Designing a minibinder against ENY2

The target is the transcription and mRNA export factor ENY2 from Symbiodinium: MADASAARRVMEQNMLDMKLEETGEREQLKQYIISHLNECGWREELKKQCVEFIQNRGVEKVTLEDMINDIAPKGRASLPEKLKVEVFNRLRTFAEKQGMQH

The starting binder has 69 residues: MSEWEEIIARSKSRREAARALERLRREGRLSEEEAIEAAVQTNAEFPFSDDLDGPGSLSGGYVRRKEEQ

The site is mostly helical. Binder helix 2 lies against target L64, E65 and I68, while helix 3 meets target W42, R43 and K47. A loop passes target R76 and L79, and helix 4 runs between the target's R9 to D17 stretch and its surface around F88.

All structures and changes in binding here are predictions, not measurements. Each mutant carries binder substitutions made on the template, the best design so far.

Could you assess whether A18I, E22I, A35I and K66R together make a better or a worse binder? A worse one, by prediction. I22 cannot make E22's hydrogen bonds to the backbone of target L64 and E65, and position 35 shifts from target L64 to M67. Binder I18 and R66 keep the old partners. The lost bonds may be responsible, though no substitution is isolated.

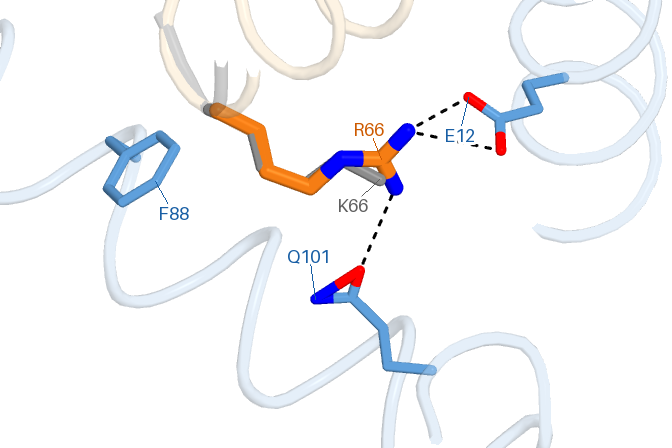
K66R is shown near target E12 and F88, with the old side chain gray, the new one orange and target residues blue. In every panel, a dashed line is a polar contact in that particular model; the discussion ignores those that don't recur across predictions.

What would you expect if V63F were applied? Expect roughly unchanged binding. The ring keeps target E12 and Q13 and trades R9 for L16, while binder K66 loses its salt bridge to target E12. The extra bulk seems merely to exchange contacts.

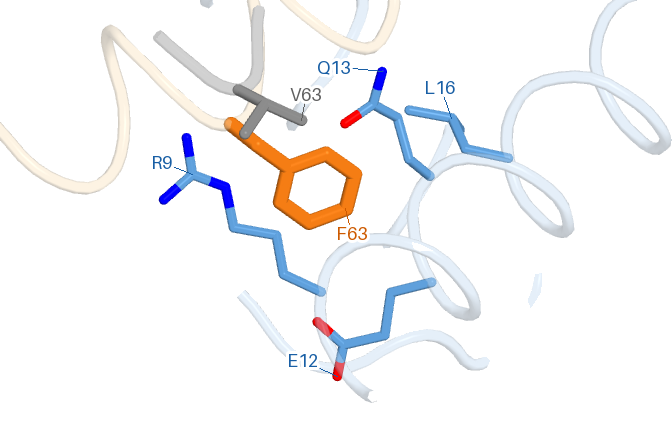
V63F sits beside target R9, E12, Q13 and L16.

Is the L21F mutant a gain or a loss for binding? A predicted loss. Leucine rests on target L64, and phenylalanine also reaches I68, but elsewhere the packing against target K30, I34 and N69 falls away. The larger ring may disturb how the binder sits.

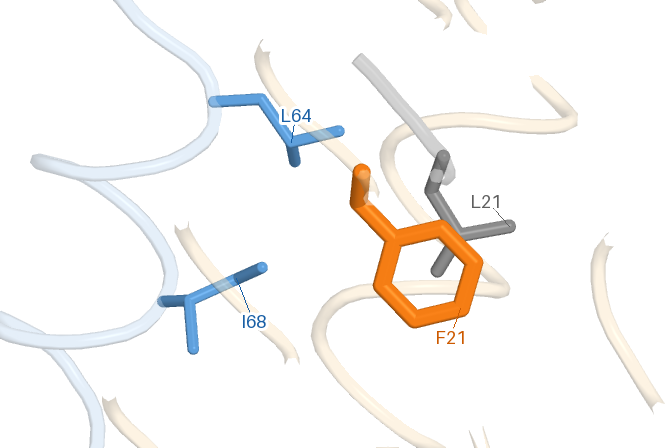
L21F is drawn with target L64 and I68.

Does E45Q with S59F raise binding? It doesn't; computed binding is flat. Q45 still touches target K30 but forfeits the salt bridge and the contact with I34. F59 gives up serine's hydrogen bond to target D17 and gains packing on E12, so the effects may offset each other.

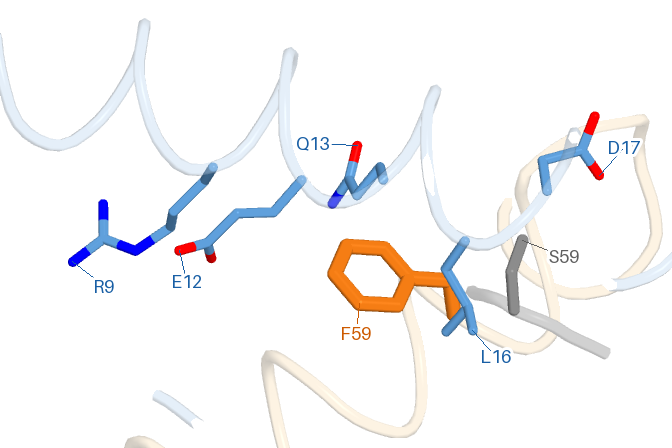
S59F appears near target E12, Q13, L16 and D17.

True or false: combining R26A, F48Y, S49W and S59K would cost some binding? False; modelled binding is retained. Y48 leaves a largely hydrophobic patch to hydrogen bond with the backbone of target A72. Position 49 moves from target R76 to R26 and L29, and K59 forms a salt bridge with target D17. Binder position 26 has no lasting contact either way.

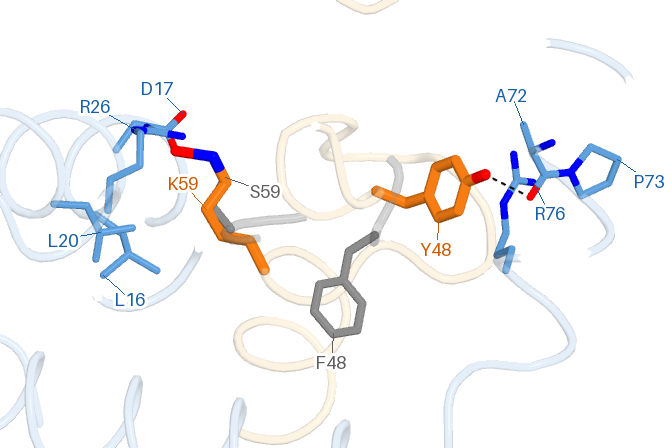
F48Y and S59K are shown with target L16, D17, A72 and R76.

Would you expect S49Y to loosen the binder's hold? No, the predicted hold is unchanged. A backbone hydrogen bond to target R76 disappears and the tyrosine finds no stable partner, although binder Y62 gains a hydrogen bond to target Q101. The starting design is still the template.

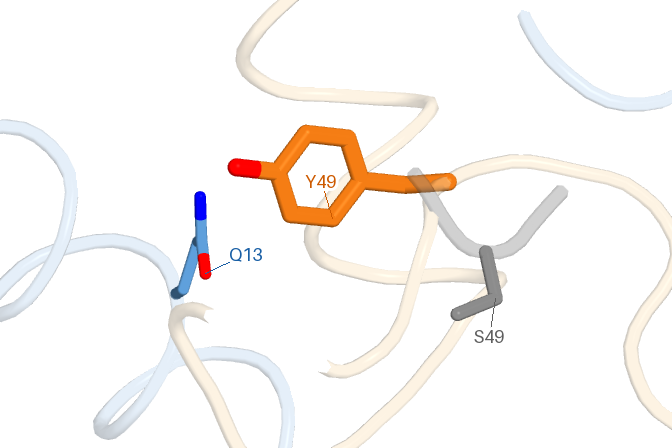
S49Y is drawn with target Q13.

Do E37D and E45Q make a better or a worse binder? A better one in the prediction, and this mutant becomes the template. The shorter D37 keeps the salt bridge to target K47 but lets go of R43, while Q45 only grazes target K30 and I34. Elsewhere, binder R15, R25 and E32 pick up target E65, L64 and V59, respectively, as some other helix 2 contacts lapse. The local changes do not explain the gain, and neither substitution can take sole credit.

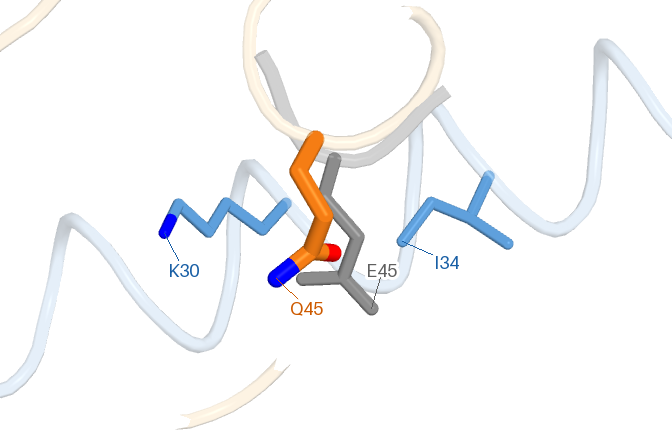
E45Q is shown beside target K30 and I34.

What would you expect from R25A? Likely weaker binding. Alanine still touches target L64 but cannot replace the arginine's hydrogen bond to the backbone of target V62. Binder R15 also loses its salt bridge to target E65, suggesting that the long side chain helps position helix 2.

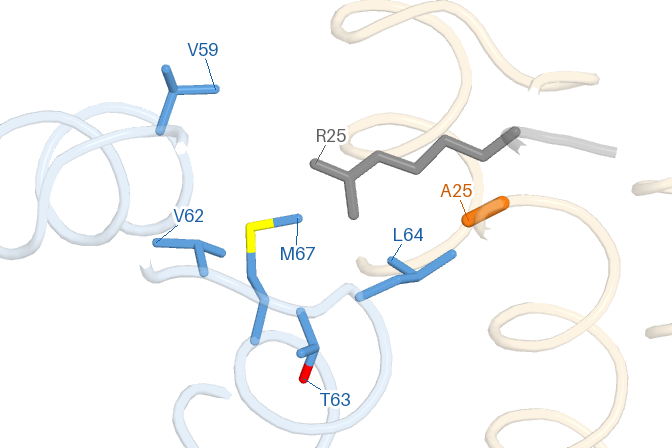
R25A appears with target V59, V62 and L64.

Is P47I a gain or a loss, in your view? A computed gain, so it joins the template. Both proline and isoleucine lie against target L79. Binder E22 gains packing on target L64, while a few contacts elsewhere vanish. A branched hydrophobic side chain or a freer backbone may suit this loop, but the contacts leave the reason open.

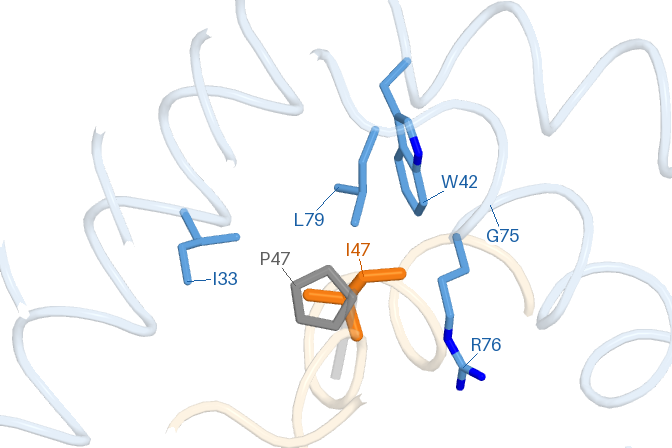
P47I is drawn among target I33, W42, R76 and L79.

Does Q41E with V63F raise binding? It doesn't; it lowers predicted binding. E41 turns a hydrogen bond with target R43 into a salt bridge but no longer packs against it. F63 again trades target R9 for L16, and binder K66 loses its bridge to target E12. Since V63F alone is neutral on the starting design, suspicion falls on Q41E, without proof.

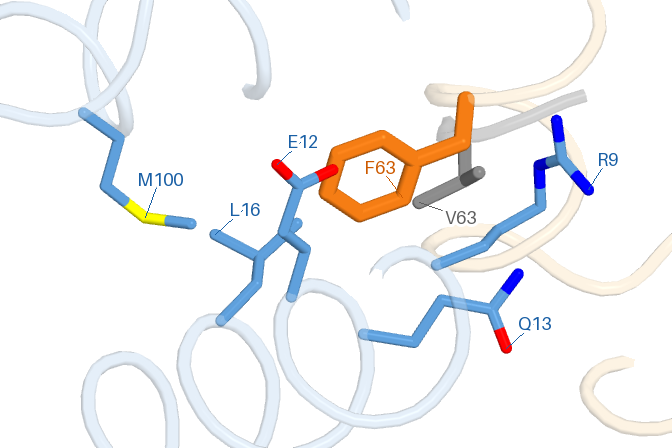
V63F is shown near target R9, E12, Q13 and L16.

True or false: G56R with V63F would cost some binding? False; binding is predicted to hold. R56 gains contact with target R76 but brings two positive charges together, which may cancel the benefit. F63 adds target L16 while keeping valine's partners, and binder K66 again loses its salt bridge.

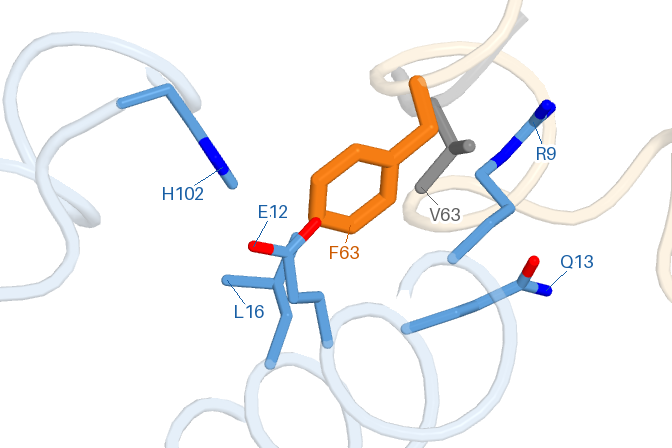
V63F appears with target R9, E12, Q13, L16 and H102.

Would you expect G60S, G61F, R64E and K66R together to loosen the hold? No, the modelled hold tightens, and all four enter the template. Where glycine offers no side chain, F61 lies against target K84, V87 and F88, a largely nonpolar surface suited to an aromatic ring. S60 only brushes target Q13, E64 has no lasting partner, and R66 keeps lysine's contacts with target E12 and F88. F61 is the likeliest contributor, though this mutant does not isolate it.

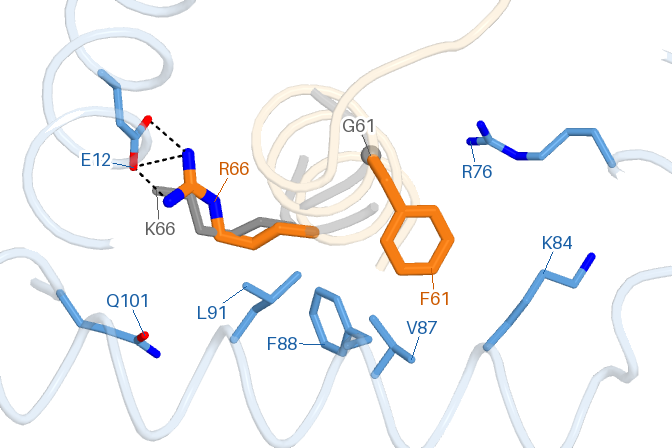
K66R and G61F are shown with target E12, K84, V87 and F88.

Could you judge whether T42I with F61S makes a better or a worse binder? A worse one, as computed. I42 touches target I68 just as threonine does, whereas S61 loses the ring's contacts with target K84, V87 and F88. This supports a role for F61, although T42I may share the blame.

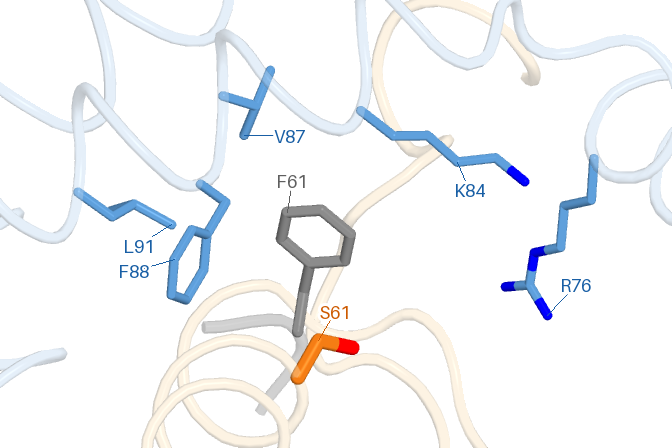
F61S is drawn near target K84, V87 and F88.

What would you expect from V40I with V63F? Expect about the same binding. I40 keeps valine's neighbors, target W42, R43, L46 and K47, and F63 once more exchanges target R9 for L16. Both sites seem to accept extra bulk without rewarding it.

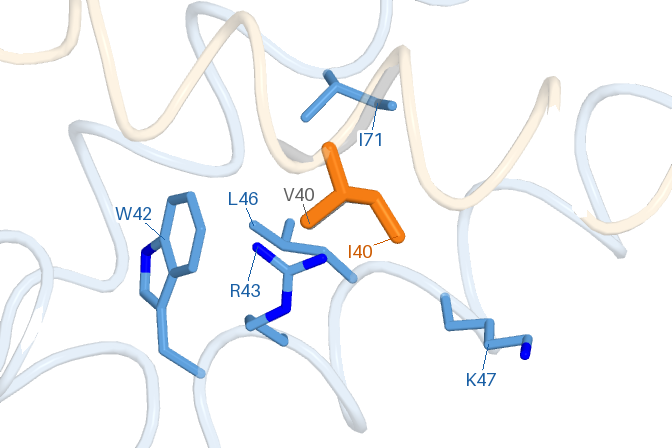
V40I sits among target W42, R43, L46 and K47.

Is D37Q a gain or a loss for binding? A loss, according to the prediction. Aspartate forms a salt bridge with target K47, while neutral glutamine hardly engages either K47 or R43. This basic patch appears to prefer an acidic partner.

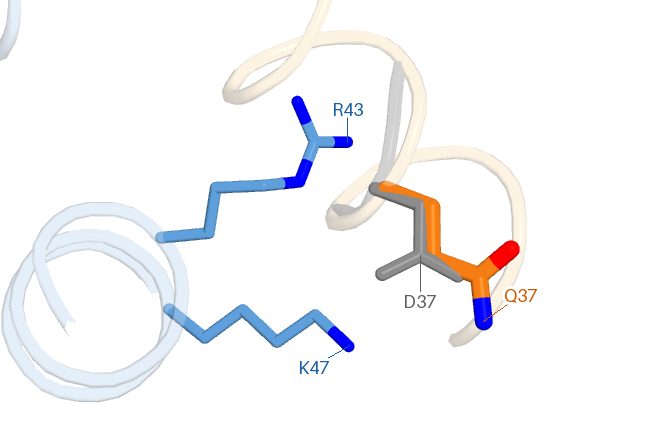
D37Q is shown beside target R43 and K47.

Does L21F raise binding on the present template? It doesn't; predicted binding falls again. The ring adds target I68 to L64, but binder E22 loses target T63, and binder I47 loses its packing and backbone hydrogen bond with target R76. On both templates, a local contact seems to come at the expense of the wider fit.

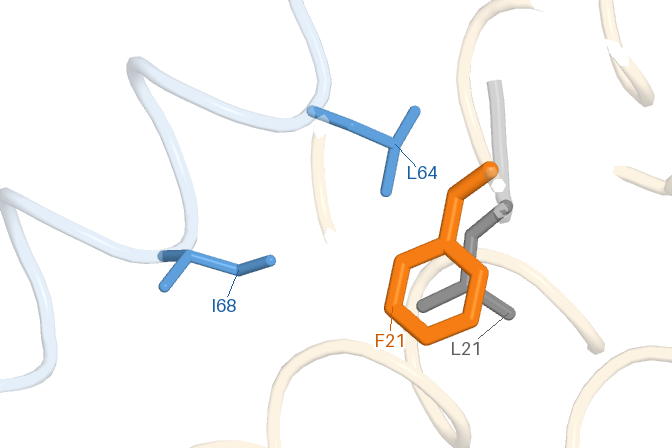
L21F appears next to target L64 and I68.

The best design carries E37D, E45Q, P47I, G60S, G61F, R64E and K66R. It is predicted to bind far better than the start, and its interface is modelled with confidence. Its sequence is: MSEWEEIIARSKSRREAARALERLRREGRLSEEEAIDAAVQTNAQFIFSDDLDGPGSLSSFYVERREEQ

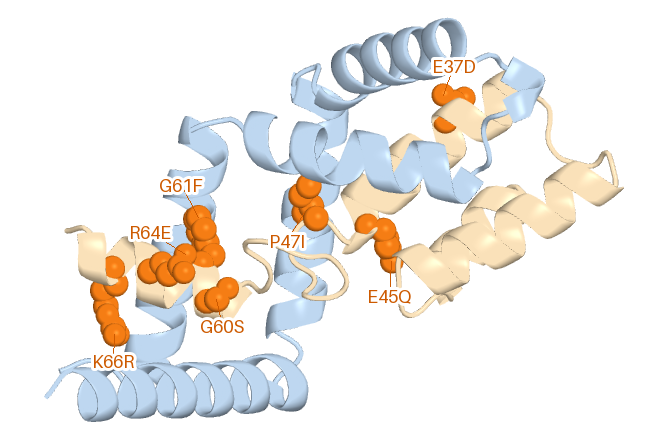
The final complex shows the target in pale blue and the binder in pale orange, with substituted side chains as orange spheres.

What does this target want from a binder? The predictions favor hydrophobic packing supported by well-placed polar contacts. In binder helix 4, that means aromatic F61 and Y62 around target F88, with a basic residue at 66 facing target E12. In the loop, they favor isoleucine over proline at 47, against target L79. Helix 3 does best with an acid at 37 for target K47 and a branched nonpolar residue at 40. In helix 2, they favor leucine at 21 against target L64, with R25 and probably E22 bonding to the nearby target backbone.

The predictions argue against phenylalanine at binder position 21, alanine at 25 and glutamine at 37, and less certainly against serine at 61 and glutamate at 41. Larger side chains at 40, 49, 56, 59 and 63 bring no evident benefit in the mutants tried.